# An antibody Fv against a Spongiibacter polyhydroxyalkanoic acid system protein

The binder covers a mostly helical surface of the polyhydroxyalkanoic acid system protein from Spongiibacter. Methionine, leucine, proline and phenylalanine form a nonpolar ridge there, bordered by serines, charged residues and the protein's N-terminus. All structures and outcomes here are model predictions, and experiments might show something different.

Target sequence: MVSTISISQSHAKSEDDVREMLESLAEKLKHEYDVTAQWLSDRELELKRSGIEGRLTMLSGEVKVDLRLGMLMSPFKSKIRDELSRAMAEKLA

Starting Fv: VH: QVQLVQSGAEVKKPGSSVKVSCKASGYTFKLYHIEWVRQAPGQGLEWMGIILPILGLTDYNQRFKGRVTITADESTSTAYMELSSLRSEDTAVYYCARPGIKDGKFSSLWGQGTLVTVSS VL: DIVMTQTPLSLSVTPGQPASISCRSSQSVLMDDGINALHWYLQKPGQSPQLLIYEGSNRASGVPDRFSGSGSGTDFTLKISRVEAEDVGVYYCMQRFSEVHTFGQGTKLEIK

The two are predicted to dock like this:
């Protein structure tokens, strides 16, 4: 399996607050985890590192995260899904 | 140069635990996986589990039923595998390995192996 | 778990002759980007395993071109076009598709 994880989280934050959170996250990931980050549009942030390709989409009142996991990340799929879901609920809810 | 150096051979009694170390050098330790593979005498390779230190993520072959614990110490660039409740059938050579992808190419670096003998 | 089945489990080859080893997985190991999560390793006598072929068909660095890998999905083949003395050892296929990675049972290559 290379598989996709898709998670959505509703929120009541402003679009500007969410964008600022995502930009801060991207900077941390770049420095600490060797992640490249690139905005594909006003609402889509692409994150890449070896073994993970991610897309964060800002929707109305919601953030969607889609991850594609490579063969070296396949052992961690369940843990990544669980941890990501928990973290999004804590930061956005 | 890039290498993985494992701790020395051990002789253990049934029911005890063993902790094998795997010291990495020549690369950025936390960015790469370390996996553990064992080989009983005259037998094939058996995957035990894997860690990615930078994310603190681990996964184990459920065949070991919670007896294996894999950890990493970033300050010493060392990975560890601990196997508890040892049985005679756990006698094997234990390898650490670093699988990795760089520039689209997969590579695999192996430690020299650590013989663990479980006998009464 | 994905079961990896190798055939034959042992083969004896005259130097200079070809060899072929089959690896069959109980489930497809073809990833959604078209890459097969299937690798081949050689363990020479007294040594740690070493990577030969990654992702089904790519030779690892330093591996002679007499080694080739083919196949996709569930059926894979490792071929040695002309066996040499240093090719003696045990060959393993390995899948990295599922959450638990698994090896085949190994194929011992000997020179006769």
């Amino acid at each position: 399996m290379v598989s996709t994880i898709s998670i959505s989280q509703s929120h009541a934050k402003s679009e500007d607050d969410v964008r600022e959170m995502l930009e801060s996250l991207a900077e941390k990931l770049k420095h600490e985890y060797d992640v490249t980050a690139q905005w594909l549009s006003d609402r889509e942030l692409e994150l890449k590192r070896s073994g993970i390709e991610g897309r964060l989409t800002m929707l109305s009142g919601e953030v969607k995260v889609d991850l594609r996991l490579g063969m070296l990340m396949s052992p961690f799929k369940s843990k990544i899904r669980d941890e990501l879901s928990r973290a999004m609920a804590e930061k956005l809810a | 140069q890039v290498q993985l150096v494992q701790s020395g051979a051990e002789v253990k009694k049934p029911g005890s635990s063993v902790k094998v170390s795997c010291k990495a050098s020549g690369y950025t330790f936390k960015l790469y996986h370390i996996e553990w593979v064992r080989q009983a005498p005259g037998q094939g390779l058996e995957w035990m589990g894997i860690i990615l230190p930078i994310l603190g993520l681990t996964d184990y072959n459920q065949r070991f039923k919670g007896r294996v614990t894999i950890t990493a110490d970033e300050s010493t660039s060392t990975a560890y595998m601990e196997l508890s409740s040892l049985r005679s059938e756990d006698t094997a050579v234990y390898y650490c390995a670093r699988p990795g992808i760089k520039d689209g190419k997969f590579s695999s670096l192996w430690g020299q192996g650590t013989l663990v003998t479980v006998s009464s | 778990d994905i079961v990896m089945t190798q055939t034959p489990l042992s083969l004896s080859v005259t130097p200079g002759q070809p060899a072929s080893i089959s690896c069959r997985s109980s489930q497809s190991v073809l990833m959604d980007d078209g890459i097969n999560a299937l690798h081949w390793y050689l363990q020479k006598p007294g040594q740690s395993p070493q990577l030969l072929i990654y992702e089904g068909s790519n030779r690892a660095s330093g591996v002679p071109d007499r080694f080739s890998g083919s196949g996709s999905g569930t059926d894979f083949t490792l071929k040695i076009s002309r066996v040499e003395a240093e090719d003696v050892g045990v060959y393993y296929c390995m899948q990295r598709f599922s959450e638990v990675h698994t090896f085949g049972q190994g194929t011992k290559l000997e020179i006769k």

Numbering is sequential along each chain. Binder residues carry VH or VL, and residues without a chain label belong to the target.

At the start, VL surrounds Met71, VH His33 and CDR-H3 meet Leu72, and CDR-H2 covers Phe76 while reaching out to Tyr33 and Lys79. CDR-L3 lies over Pro75 and hydrogen-bonds to Ser74 and Ser78. This Fv is the first running best, and each mutant is built on and compared with the running best of the moment.

## The Phe76 patch and the adjoining ridge

With VH L52F + VH I54V + VH L55I + VL E99N, predicted affinity falls sharply. Originally, VH Leu52 rests on Met73 and Phe76, VH Ile54 and VH Leu55 on Tyr33, and VL Glu99 hydrogen-bonds to Ser78. The mutant cannot be placed reliably, so its contacts are unknown. Its VH mutations all stay nonpolar, leaving altered shape or the shorter VL side chain as possible causes.

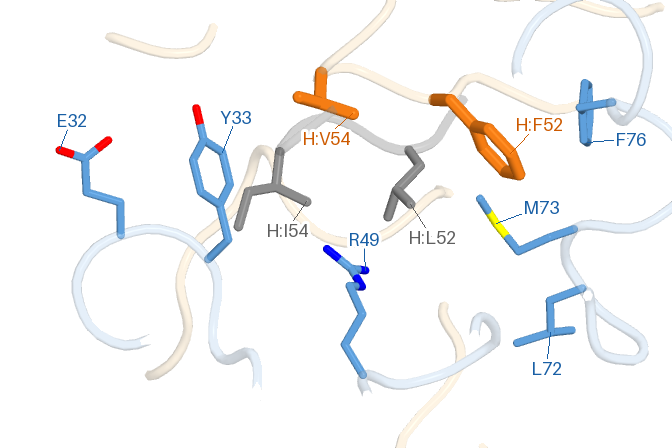
VH L52F + VH I54V near Tyr33, Met73 and Phe76, with old side chains gray, new ones orange and target residues blue. Each close-up shows one of several predicted models, with close polar atoms joined by dashes; the text follows the consensus of the predictions, so the two can differ.

VH L57R + VL S98H gives a large predicted loss. VH Leu57 normally lies against Phe76 and Ile80, while the backbone of VL Ser98 hydrogen-bonds to Ser74. No dependable binding mode emerges, but a charge on the nonpolar patch or extra bulk near Ser74 could be responsible.

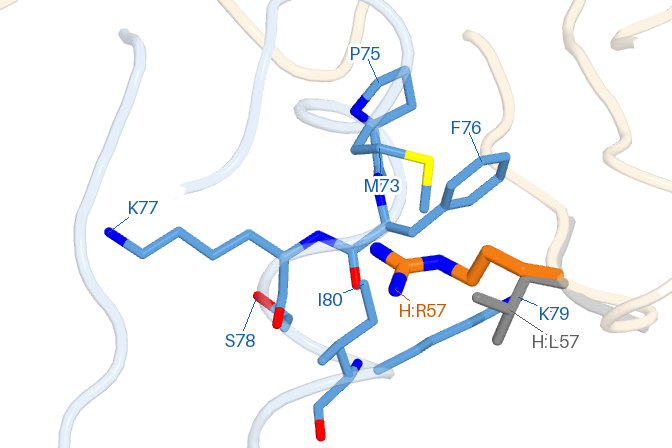
VH L57R near Phe76, Lys79 and Ile80, with the mutant laid onto the earlier pose.

By the model, VH L52G + VH P99G + VH I101M + VL R96E is far less likely to bind. It replaces side chains that cover the ridge: VH Leu52 on Met73 and Phe76, VH Pro99 on Leu72, and VL Arg96 on Met71 and Leu72. The glycines may remove packing and loosen the loops, though the new structure is too uncertain to tell.

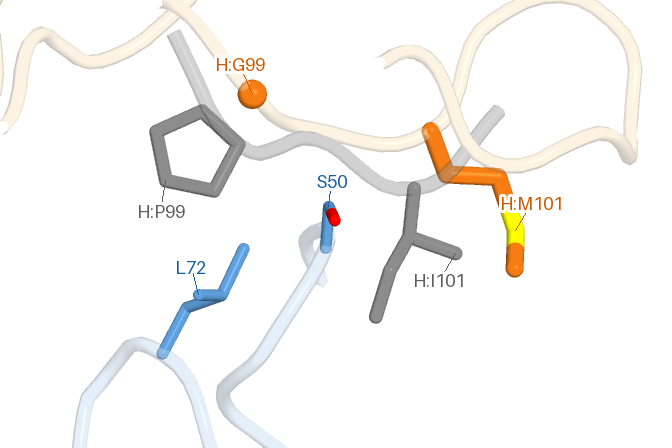
VH I101M + VH P99G beside Ser50 and Leu72, with the mutant superimposed on the earlier pose.

## Around Met71

Predicted affinity falls for VH L52P + VH D59E + VL M31E + VL F97L. VL Met31 packs against Val2 and Met71, whereas glutamate only grazes that area. VH Pro52 keeps Phe76 but loses Met73, and VL Leu97 gives up Met1. VH Glu59 gains a salt bridge to Lys79, apparently too little to repay the lost nonpolar contact.

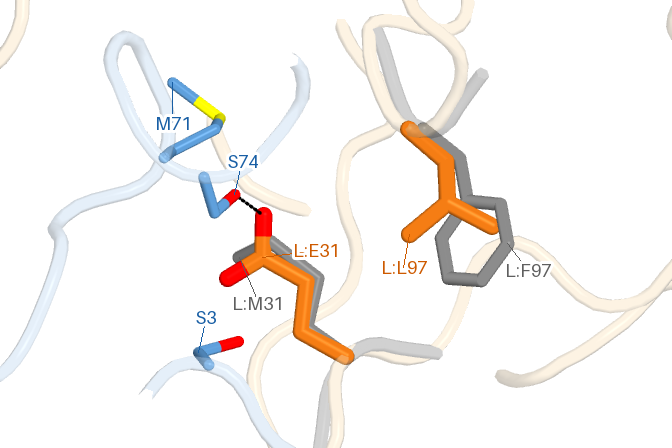
VL M31E + VL F97L near Ser3, Met71 and Ser74, with the old binder laid onto the new pose.

VH F106I + VL S98K is predicted to destabilize the complex severely. The ring of VH Phe106 spans Met71 and Leu72, which a smaller, branched isoleucine may fail to do. VL Ser98 also becomes bulkier again. Without a trustworthy pose, neither explanation can be preferred.

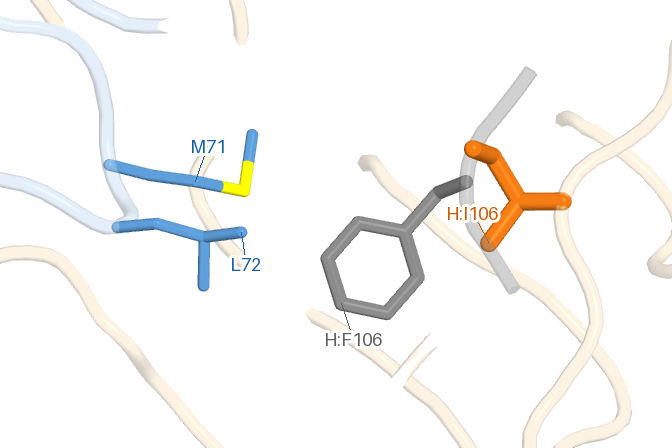
VH F106I beside Met71 and Leu72, with the mutant placed on the earlier pose.

VH G100S + VL M31F brings a predicted gain and becomes the running best. VL Phe31 stays on Met71 while giving up Val2, and VH Ser100, like the glycine, only brushes Leu72. Elsewhere, VH Leu55 picks up Arg49 and VH Ile54 leaves Tyr33. Aromatic rings pair well with methionine, making the phenylalanine a plausible contributor, although it is not tested alone.

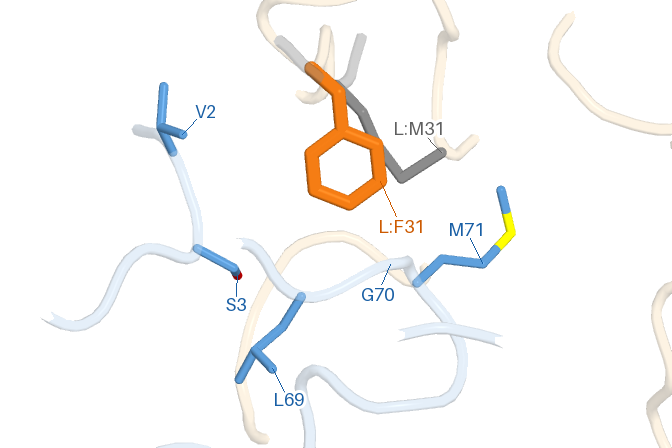
VL M31F with Val2, Ser3 and Met71.

## The Lys79 edge

VH L52M + VH L57I + VH T58V + VL E99D lowers predicted affinity. VH Met52 preserves the leucine's contacts, but VH Ile57 no longer reaches Ile80. VH Val58, lacking a hydroxyl, holds Lys79 through its backbone only, and the shorter VL Asp99 loses Lys77 and the hydrogen bond to Ser78. New CDR-H1 contacts with Glu32, Asp34 and Arg49 do not seem to compensate. Even conservative swaps can remove the atoms that make a contact.

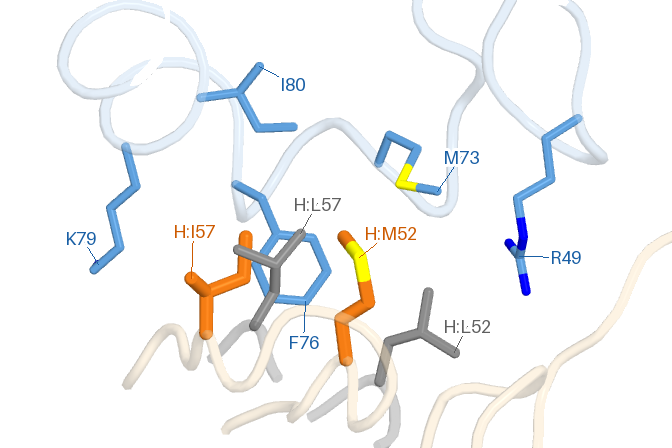
VH L57I + VH L52M around Met73, Phe76 and Ile80.

For VH T58A + VH P99L + VL L30V + VL D32S, the result is a predicted loss. VH Ala58 drops the side-chain hydrogen bond to Lys79, and VL Ser32 forfeits a salt bridge to Arg68 and most of the contact with Val2. VH Leu99 sits on Leu72 as proline does, while VL position 30 stays clear of the target. The missing polar interactions may explain the result, though VL packing on Met71 and Leu72 also thins.

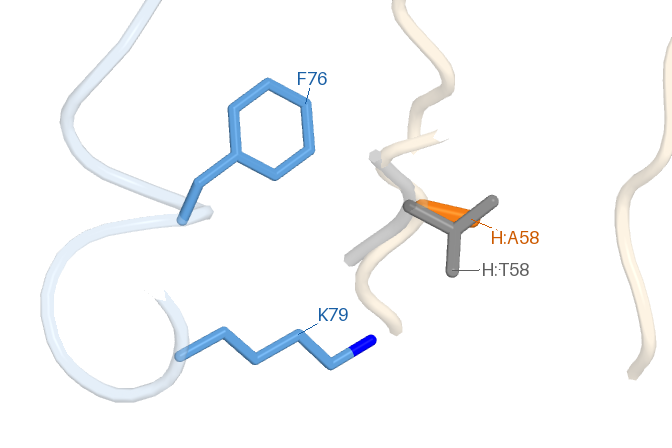
VH T58A next to Phe76 and Lys79.

## The VL loops along the ridge

Predicted affinity rises with VH L31D + VL H101W, and both mutations join the running best. Like the histidine, VL Trp101 covers Pro75 and hydrogen-bonds to Ser74, but it also reaches Leu72. Its indole offers a broad nonpolar face together with an NH donor, which suits this mixed surface. Some neighboring packing is lost. Since VH position 31 makes no lasting contact before or after, the tryptophan is the likelier cause.

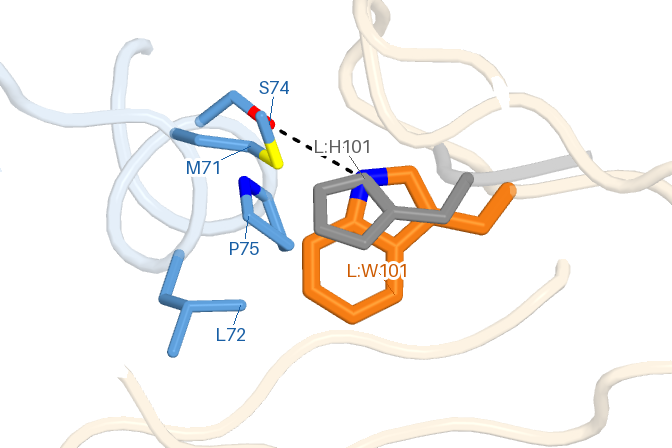
VL H101W among Met71, Leu72, Ser74 and Pro75.

VL E99M + VL W101M produces a steep predicted loss. VL Met101 keeps none of the tryptophan's contacts, and VL Met99 trades hydrogen bonding at Ser78 for packing on Phe76 and Lys79. The binder shifts, taking VH His33 off Leu72 and Phe76. This suggests that the polar groups and ring of CDR-L3 help align the whole interface.

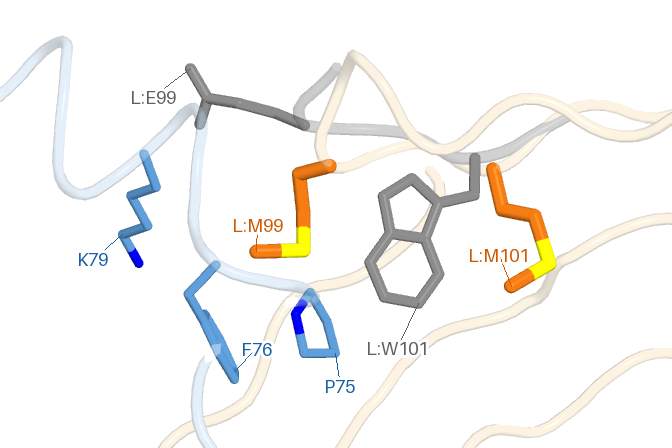
VL E99M + VL W101M near Pro75, Phe76 and Lys79, with the old binder overlaid on the new pose.

The model rates VH I101L + VL F31Y less likely to bind. VL Phe31 covers Val2 and Met71 in the running best, but the tyrosine lies on Met1, and VH position 101 moves from Leu72 to Met71. The pose changes, and VH Thr58 releases Lys79. An added hydroxyl may be unwelcome beside Met71, or the different branching in CDR-H3 may drive the shift.

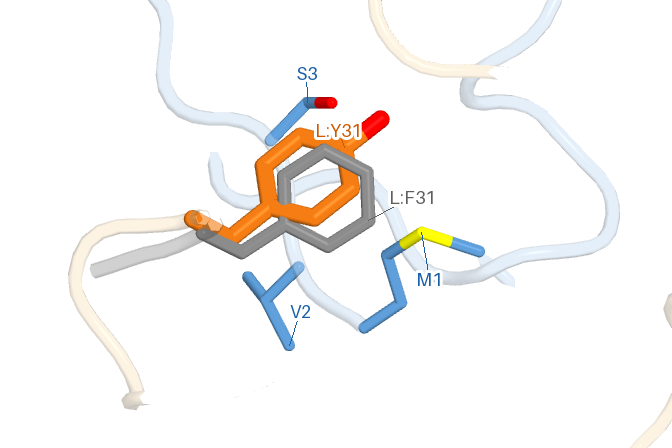
VL F31Y near Met1, Val2 and Ser3, with the old binder placed on the new pose.

## CDR-H2 and the rim of the site

VH L52R + VH T58Q is predicted to destabilize the complex. VH Arg52 retains Phe76 but loses Met73 and brings its positive charge close to Arg49, where repulsion is likely. VH Gln58 only skims Lys79, without the threonine's hydrogen bonding. Either change could contribute.

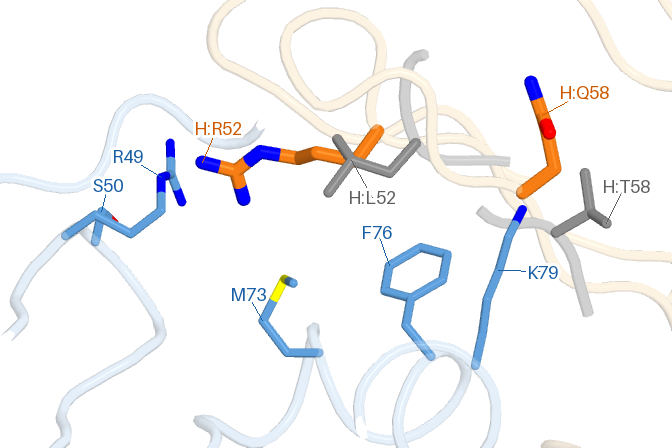
VH L52R + VH T58Q with Arg49, Met73, Phe76 and Lys79.

VH L57F + VL D33Y leaves predicted affinity about the same and is not carried forward. VH Phe57 meets Phe76, Lys79 and Ile80 just as leucine does. VL Tyr33 exchanges a hydrogen bond to the Met1 backbone for one to the Met71 backbone and touches Ser3. Meanwhile VH Thr58 stops bonding to Lys79, so gains and losses may cancel.

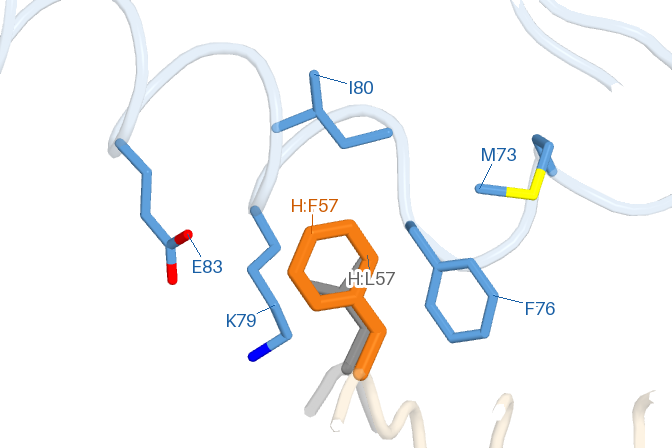
VH L57F beside Phe76, Lys79 and Ile80.

Little change is predicted for VL D32V + VL F97W, so the running best stands. VL position 32 goes from grazing Met1 to grazing Val2, and either ring at VL position 97 hardly reaches Ser74. In this background, these side chains seem too peripheral to matter much.

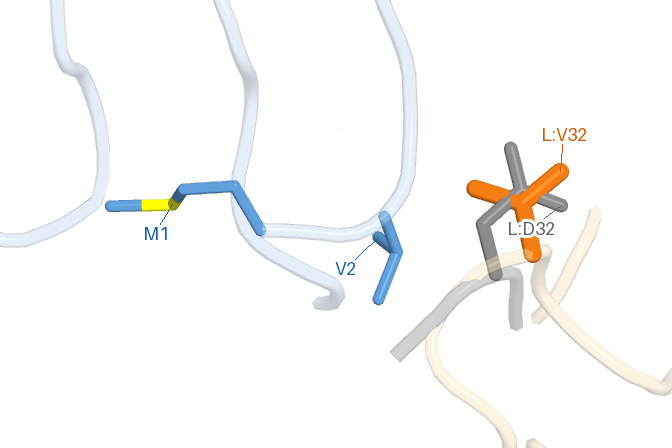
VL D32V near Met1 and Val2.

With VH L57Y + VL F97N + VL S98N + VL W101Y, predicted affinity drops greatly. VL Asn98 loses the backbone hydrogen bond to Ser74, VL Asn97 makes no lasting contact, and VL Tyr101 keeps only a faint touch on Pro75. VH Tyr57 misses Ile80, and the binder moves, separating VH His33 from Leu72. The disengagement of CDR-L3 is a likely cause.

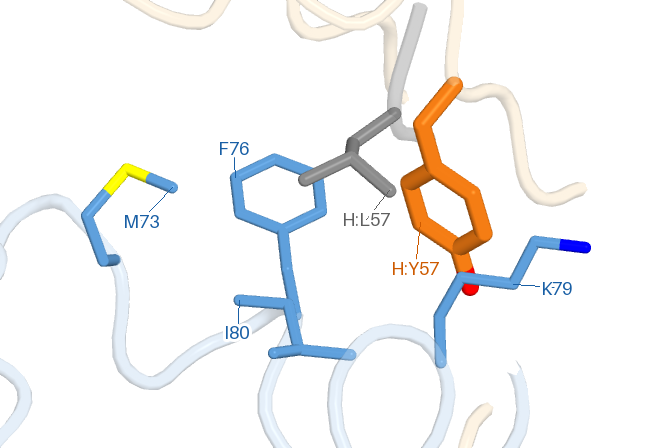
VH L57Y with Met73, Phe76, Lys79 and Ile80.

VH H33F + VH L55V + VH P99L + VH K102S is predicted to stabilize the complex and becomes the running best. VH Phe33 gives up the histidine's hydrogen bond to the Leu72 backbone but packs across Leu72, Met73 and Phe76, while VH Leu52 comes away from the latter pair. VH Val55 leaves Arg49 and lies along Glu32, Tyr33 and Asp34. VH Leu99 keeps Leu72, and VH position 102 remains out of contact. A more nonpolar cover for the ridge may explain the gain, but no mutation is isolated, and VH P99L also appears in an earlier predicted loss.

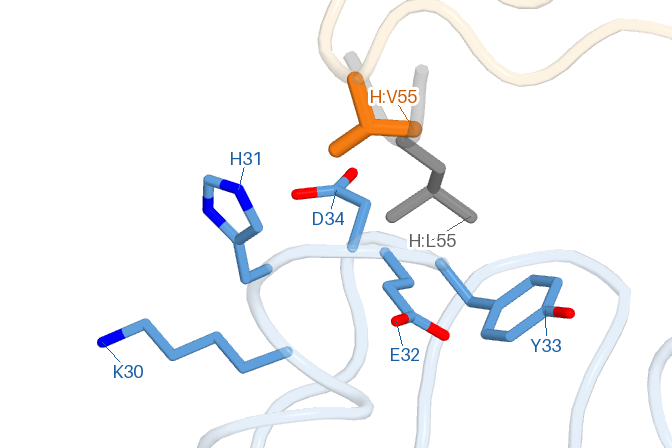
VH L55V near Glu32, Tyr33 and Asp34, with the old binder laid onto the new pose.

## The whole interface

The overall best design carries VH L31D + VH H33F + VH L55V + VH P99L + VH G100S + VH K102S + VL M31F + VL H101W. It shows a large predicted gain over the start, and its interface is modelled with confidence.

Final Fv: VH: QVQLVQSGAEVKKPGSSVKVSCKASGYTFKDYFIEWVRQAPGQGLEWMGIILPIVGLTDYNQRFKGRVTITADESTSTAYMELSSLRSEDTAVYYCARLSISDGKFSSLWGQGTLVTVSS VL: DIVMTQTPLSLSVTPGQPASISCRSSQSVLFDDGINALHWYLQKPGQSPQLLIYEGSNRASGVPDRFSGSGSGTDFTLKISRVEAEDVGVYYCMQRFSEVWTFGQGTKLEIK

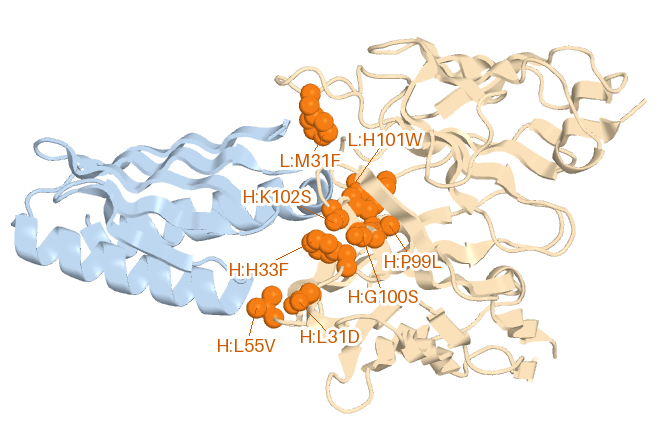
The final complex, with the target pale blue, the binder pale orange and side chains that differ from the start as orange spheres.

The predictions favor a nonpolar, partly aromatic cover for the ridge from Met71 to Phe76, though grouped mutations make each preference an inference. VL Phe31 and VH Phe106 take Met71, VH Leu99 and VH Ile101 take Leu72, and VH Phe33 spans Leu72, Met73 and Phe76. VL Trp101 joins packing on Leu72 and Pro75 to a hydrogen bond with Ser74. In CDR-H2, leucine or phenylalanine suits VH position 57, and valine fits VH position 55.

Along the polar border, they favor a small serine at VL position 98 by Ser74, a glutamate long enough to reach Ser78 at VL position 99, and threonine at VH position 58 by Lys79.

They argue against new charges facing the ridge, a positive charge beside Arg49, and methionine or tyrosine in place of VL Trp101. VH Leu52 is also best retained: every mutant that replaces it shows a predicted loss, although the final contacts do not explain why.